# A nanobody on the exposed strands of a MoaD/ThiS protein

The surface this nanobody covers is a patch of exposed, largely hydrophobic β-strand, with a charged loop along one edge and the C-terminal tail along another. It belongs to a MoaD/ThiS family protein from Chloroflexota. The structures and binding effects described here may be plausible, but all are computed and none is measured.

Target sequence: MPITVRLSDLLQTVAGIRGPLSITGHTPAECLQNLTAQYPRLRSWLYDEKGHLKPQIWLLVNGERIYATEMQRPLGEGDELFVIVAVLGG

Starting nanobody: EVQLVESGGGLVQTGGSLRLSCTASGSLSNFLEMGWYRQVPGTQYELVAGISRRGRIHYEDSVKGRFTISRDNAKNTLYLQMNSLKPEDTGMYYCAGLDIGLRRVSWGQGTQVTVSS

Computed backbone of the complex, before any changes:
Amino acid sequence: MPITVRLSDLLQTVAGIRGPLSITGHTPAECLQNLTAQYPRLRSWLYDEKGHLKPQIWLLVNGERIYATEMQRPLGEGDELFVIVAVLGG
Amino acid sequence: EVQLVESGGGLVQTGGSLRLSCTASGSLSNFLEMGWYRQVPGTQYELVAGISRRGRIHYEDSVKGRFTISRDNAKNTLYLQMNSLKPEDTGMYYCAGLDIGLRRVSWGQGTQVTVSS
Repeated sequence: MPITVRLSDLLQTVAGIRGPLSITGHTPAECLQNLTAQYPRLRSWLYDEKGHLKPQIWLLVNGERIYATEMQRPLGEGDELFVIVAVLGG
Repeated sequence: EVQLVESGGGLVQTGGSLRLSCTASGSLSNFLEMGWYRQVPGTQYELVAGISRRGRIHYEDSVKGRFTISRDNAKNTLYLQMNSLKPEDTGMYYCAGLDIGLRRVSWGQGTQVTVSS
């Protein structure tokens, strides 16, 4: 089941791609696991050493932010996942 | 680029209250999602609370029932009302917002909250 995955500019540079990706997954957690399996350089930007999603990562499903308690919610065909790294300003 | 500026931090005793404000230099309506983060020196940033442009709210479990996030688009201000404060709430508090047009997250410079025993 393909999910459109978009990355913020920094993450696109890390992955070496431009534009949206088609990633198989039934949940946001599965999509991120499959994303990092295809683009291993993203792993350390998304997950800490214990495998938890870093708090600086914002995930949006169809434009609405989801949180850690929602990582197992079902996704449907044609859904969009936007992965953003929140860089501290200043 | 829209700037976010936090205020309202300070020193307070256990059980006390503080109200943090985060004022945007432009319109808050430019931010799809906003939130508050905090950091104790030497630790990772942690999410405290988030609010969508449409008003959907999320709280971290450790602050649920004690903190209230709200947003006043007319005043271009995001608030965090913090009640029943504990020493564990001590940290630098940051306002953050996802800019809809730039597709990136903006952060403020932070405001210090210190809760004494």

Residues are numbered sequentially along each chain, without an antibody numbering scheme. At the start, the binder's L98 and V105 in CDR3 lie against the target's W58, and its framework W107 follows the target's tail from A86 to L88. The binder's E33 and R56 face the charged loop around the target's R65. Each step mutates the baseline, meaning the best design so far.

## CDR2 and the target's Y67

We begin with I51Y in the binder's CDR2, where the isoleucine only grazes the target's Y67. On this prediction, I51Y would make binding stronger, and it enters the baseline.

The tyrosine has no persistent contact with the target, so the benefit is probably indirect, perhaps a small shift in how the binder sits. The binder's Y45 now reaches the target's Q56 and hydrogen-bonds to the backbone of A86, and the binder's W107 settles against the target's W58. In exchange, the binder's E33 leaves W58, and its Y37 loses hydrogen bonds to W58 and the target's P55 backbone.

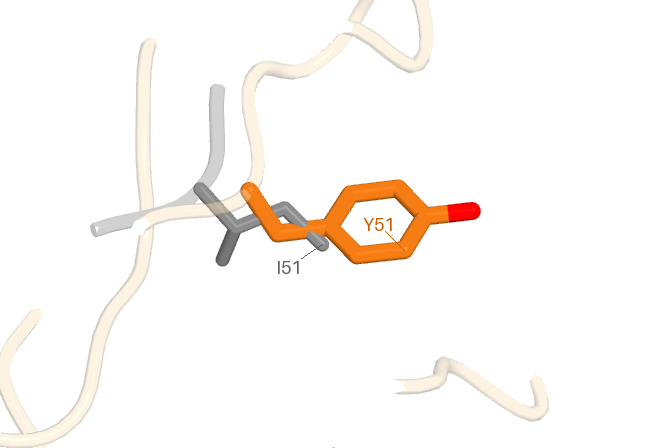
I51Y, with the old side chain in gray and the new one in orange; target residues would be blue, but none is close enough to draw. Here and below, any dashes link polar atoms that lie close in one sampled model; some don't hold up in repeat predictions, and the text doesn't count them.

Next is H58Y, at a binder histidine that rests on the target's Y67. In the modelled complex, this mutation hurts binding badly.

The new ring still lies on Y67. The binder's A96 gains contact with the target's W58 while its W107 loses it, which hardly explains so large a penalty. The site may simply suit histidine's smaller ring.

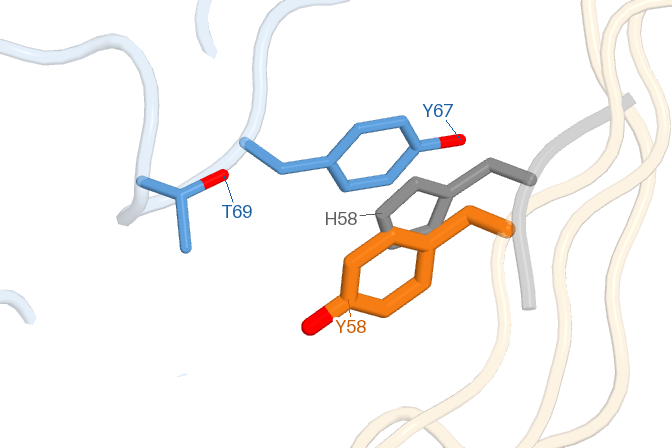
H58Y with the target's Y67 and T69.

## CDR1 beside the target's G63 and R65

The binder's L32 brushes the target's L60 and G63, and this step makes it glutamine. L32Q is expected to weaken binding.

The glutamine does meet G63, hydrogen-bonding to its backbone, and the binder's Y37 and A96 engage the target's W58 as its W107 lets go. A new hydrogen bond need not be a net gain: an amide next to a hydrophobic patch gives up water, and may not recover that cost.

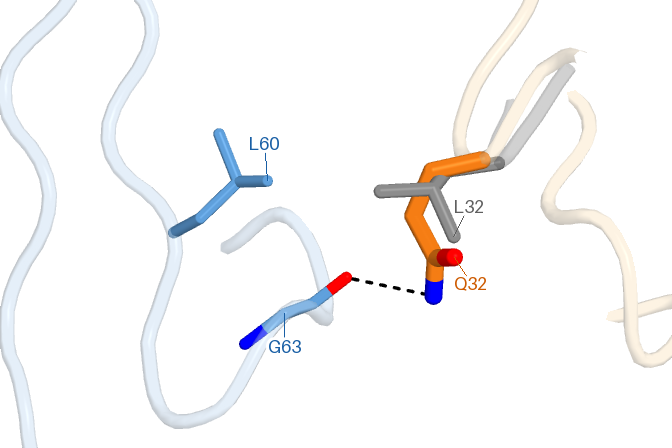
L32Q with the target's L60 and G63.

L32P replaces the same lightly engaged leucine with proline. The predicted outcome is a complex about as stable as before, and the baseline keeps leucine.

Proline makes no lasting target contact. The binder's E33 and Y37 recover their starting contacts around the target's W58 and P55, while its W107 leaves W58. Leucine's glancing contacts therefore seem dispensable.

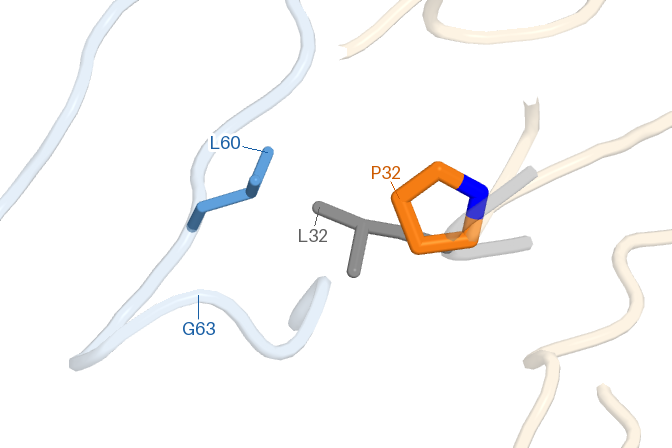
L32P with the target's L60 and G63.

One residue along comes E33N. In the baseline, the binder's glutamate lies against the target's R65, forms a salt bridge with it and hydrogen-bonds to Y67. On this prediction, E33N would make binding much weaker.

Asparagine still touches R65 and hydrogen-bonds to its backbone, but the salt bridge and the bond to Y67 are gone. The binder's L98 and W107 also slip off the target's L60 and W58, respectively. The likely reason is that a shorter, neutral side chain cannot replace a carboxylate that ties into both R65 and Y67.

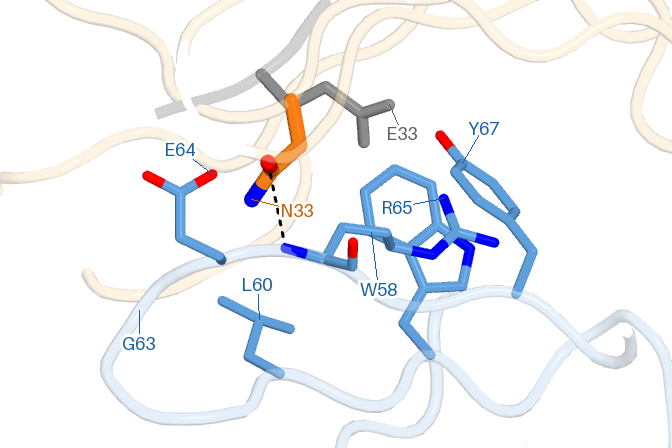
E33N with the target's W58, L60, G63, E64, R65 and Y67.

The following step pairs E33N, again replacing the partner of the target's R65 and Y67, with L102T at a CDR3 position that has no regular target contact. Evaluated computationally, the pair hurts binding severely.

The binder cannot be placed with confidence, so there are no new contacts to read. E33N alone already carries a large penalty, and we learn little about the threonine.

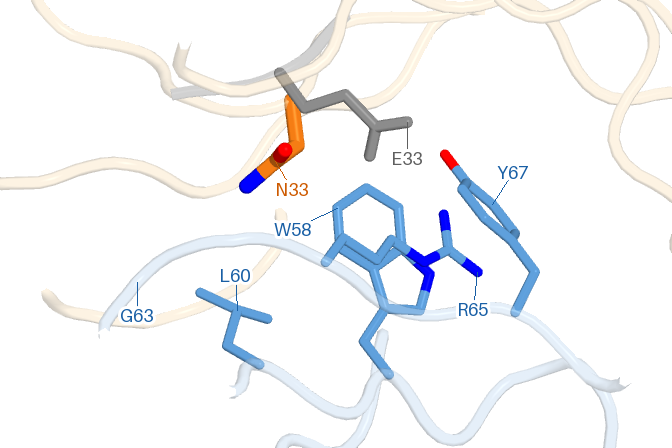
E33N, one mutation of the pair, with the target's W58, L60, G63, R65 and Y67.

## Around the target's charged loop and W58

R56H alters a CDR2 arginine that forms salt bridges with the target's E64 and E70 and hydrogen-bonds to the R65 backbone. The mutation is expected to weaken binding.

Histidine keeps only a fleeting contact with E64. Being shorter and mostly uncharged at neutral pH, it probably has neither the reach nor the charge to hold both glutamates.

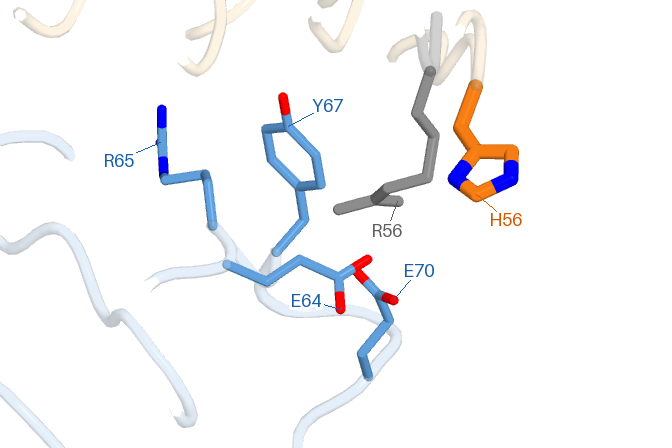
R56H with the target's E64, R65, Y67 and E70.

Back in CDR1, L32D puts an acid in place of the leucine that skims the target's L60 and G63. The computed outcome is a destabilized complex.

Aspartate finds no stable partner. The binder's Y45 loses its hold on the target's Q56 and A86, and its W107 trades packing on the target's W58 for a hydrogen bond to the A86 backbone. The binder's E33 and Y37 return to W58. With glutamine and aspartate both penalized and proline tolerated, position 32 appears to prefer a nonpolar residue.

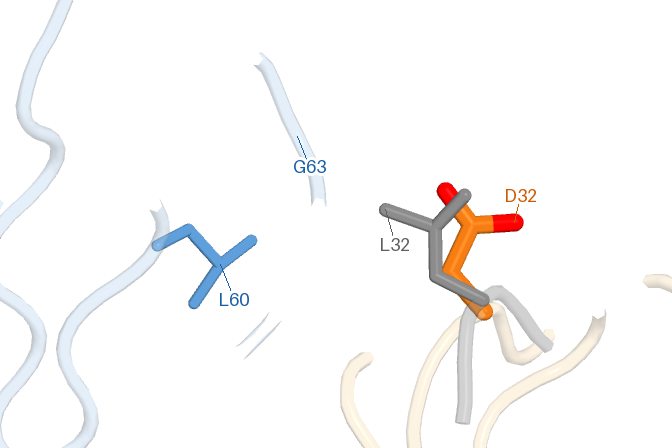
L32D with the target's L60 and G63.

L102I and V105D come together in CDR3. The binder's L102 has no settled target contact, whereas its V105 sits on the target's W58 and A86. On this prediction, the pair would make binding far weaker.

No reliable binding geometry emerges. I suspect the aspartate, since burying a charge against tryptophan and alanine is costly, but neither mutation is tested alone.

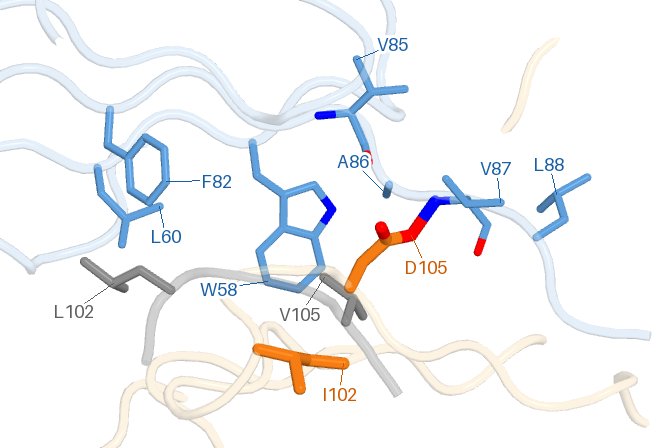
V105D and L102I with the target's W58, L60, F82 and V85 through L88.

In CDR2, G50Q and R56Y replace a glycine that just reaches the target's Y67 and the arginine that bridges its E64 and E70. In the calculation, this combination hurts binding heavily.

Here too the binder's placement is uncertain. Tyrosine cannot form the arginine's salt bridges, and glutamine may crowd a spot that held no side chain. Either could be responsible, or both.

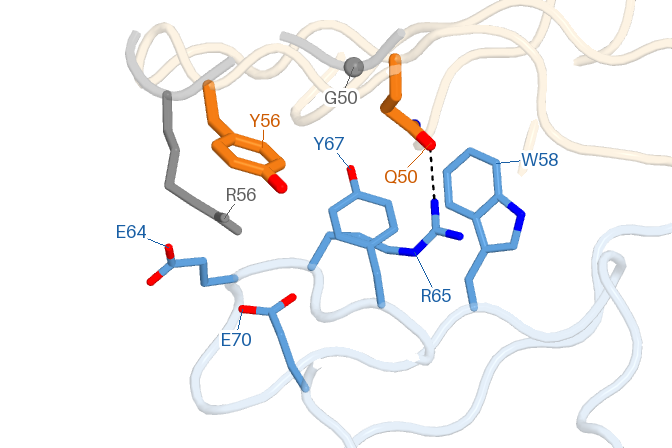
R56Y and G50Q with the target's W58, E64, R65, Y67 and E70.

## CDR3 and the target's L60, F82 and I84

R103Y changes a binder arginine that has no consistent target contact in the baseline, although in the starting model it touches the target's F82 and lies near the like-charged R6. R103Y is expected to improve binding, and it is carried forward.

The tyrosine lies across the target's L60, F82 and I84. An aromatic ring can shield these hydrophobic side chains from water, and presumably suits them better than a flexible, charged arginine does.

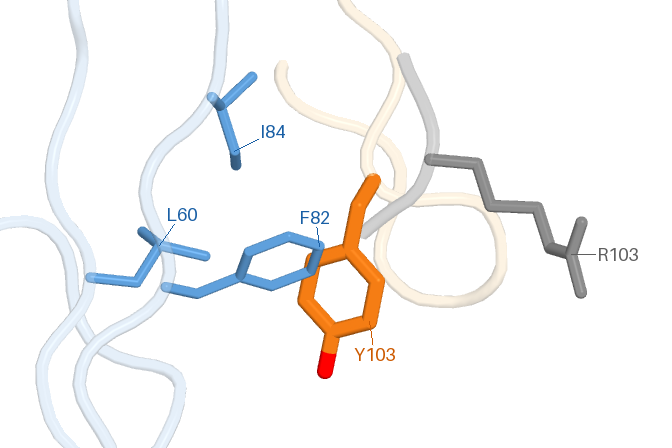
R103Y with the target's L60, F82 and I84.

The next step combines L32V, at the leucine bordering the target's L60 and G63, with Y103I, at the tyrosine now covering L60, F82 and I84. The predicted outcome is a more stable complex, and both mutations join the baseline.

Valine only grazes G63, and isoleucine keeps just the contact with F82. The binder's I100, however, now packs against the target's L60 and F82. A smaller residue at 103 may leave room for I100 to share the patch, though the gain cannot be assigned to either mutation alone.

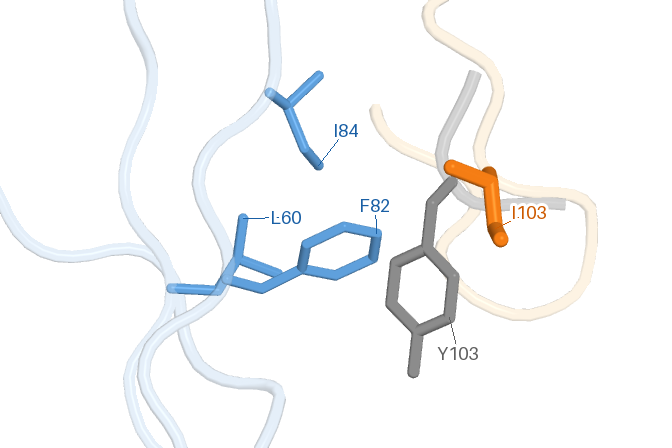
Y103I, made together with L32V, beside the target's L60, F82 and I84.

D99S removes a charge from a CDR3 position with no sustained target contact. On this prediction, D99S would make binding essentially no different, and the baseline keeps aspartate.

Serine does not engage the target either, which suggests that this side chain matters little to the interface.

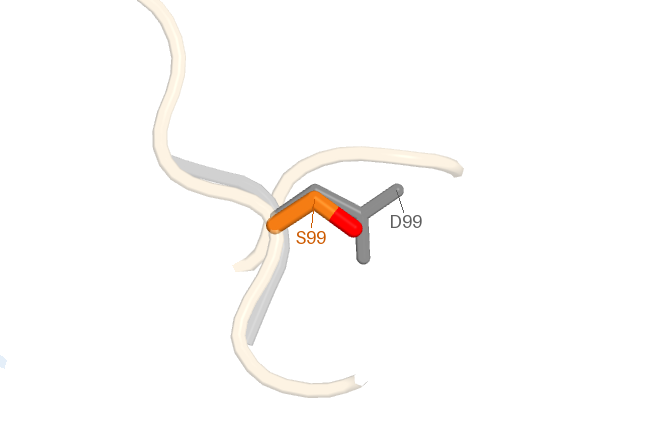
D99S, with no target residue close enough to draw.

## CDR2 and the periphery

Y51W enlarges the binder's tyrosine, which in the present baseline lightly touches the target's Y67. In the model, the mutation hurts binding greatly.

Tryptophan itself stays clear of the target, but the binder's E33 loses its salt bridge to the target's R65 and its hydrogen bond to Y67, bonding to the R65 backbone instead. The binder's Y45 also leaves the target's P55, while its Y37 bonds to the target's W58 and its R54 meets the target's E64. Position 51 seems to act through its neighbours, with tyrosine fitting well and the bulkier indole perhaps displacing them.

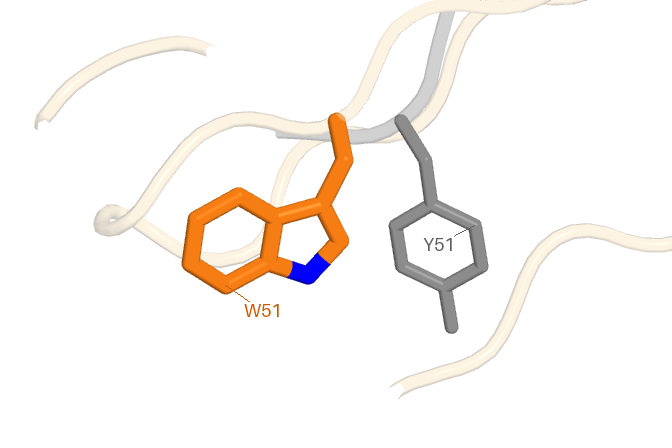
Y51W, with no target residue near enough to draw.

H58W and I103G alter the binder's histidine on the target's Y67 and its isoleucine on the target's F82. Together they are expected to weaken binding sharply.

Tryptophan still lies on Y67, but glycine loses F82. The binder's E33 again gives up its salt bridge to the target's R65 and its bond to Y67, and its Q44 leaves the target's P55. The binder's E33 and Y37 pick up the target's W58. The result echoes H58Y, though the lost hydrophobic contact at 103 could matter as much.

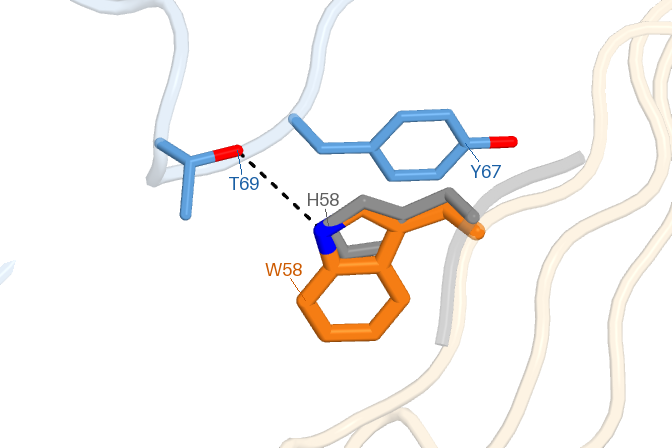
H58W, made together with I103G, beside the target's Y67 and T69.

L28I in CDR1 and R53S in CDR2 replace binder residues that have no dependable target contact. The computed outcome leaves the complex about unchanged, and neither mutation is kept.

Neither new side chain engages the target, so both positions probably lie outside the working interface.

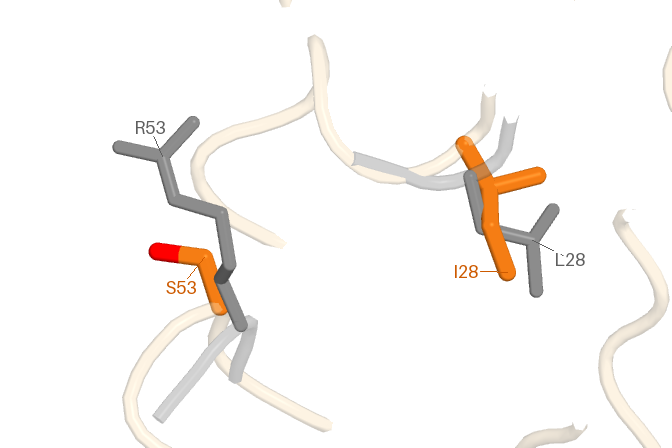
L28I and R53S, with no target residue close enough to draw.

## The whole interface

The best design carries L32V, I51Y and R103I, the last reached by way of tyrosine. It is predicted to bind far better than the starting nanobody, and its interface is modelled with confidence.

Final nanobody: EVQLVESGGGLVQTGGSLRLSCTASGSLSNFVEMGWYRQVPGTQYELVAGYSRRGRIHYEDSVKGRFTISRDNAKNTLYLQMNSLKPEDTGMYYCAGLDIGLIRVSWGQGTQVTVSS

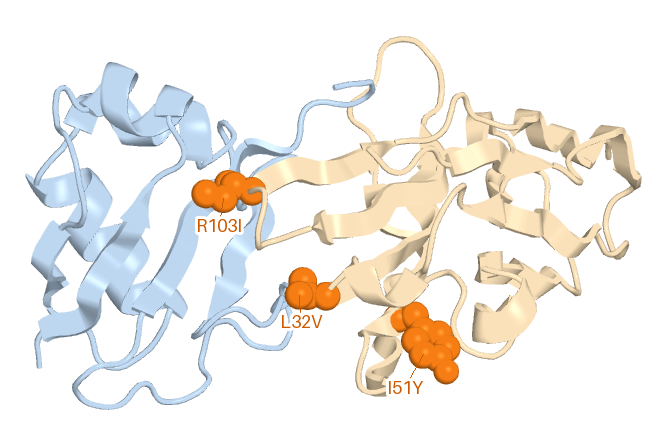
The final complex, with the target in pale blue, the binder in pale orange and the side chains that differ from the start as orange spheres.

## What this target wants

The predictions favor hydrophobic cover over the target's strands. The binder's L98, V105 and W107 surround the target's W58, while its I100 and I103 cover the target's F82, with L98 and I100 also meeting L60. The binder's framework Y37, Y45 and Y94 extend the interface over the target's W58, P55 and L88, although no step tests them.

At the charged loop, the predictions favor long side chains of complementary charge: the binder's E33 for the target's R65, and its R56 for the target's E64 and E70. They also prefer histidine at binder position 58 against the target's Y67, a nonpolar residue at 32, and tyrosine at 51, where the effect appears indirect.

They argue against neutralizing binder position 33 or 56, putting a polar residue at 32, enlarging the ring at 58, and using tryptophan at 51. Aspartate at 105 and glycine at 103 also look risky, though each is seen only alongside another mutation.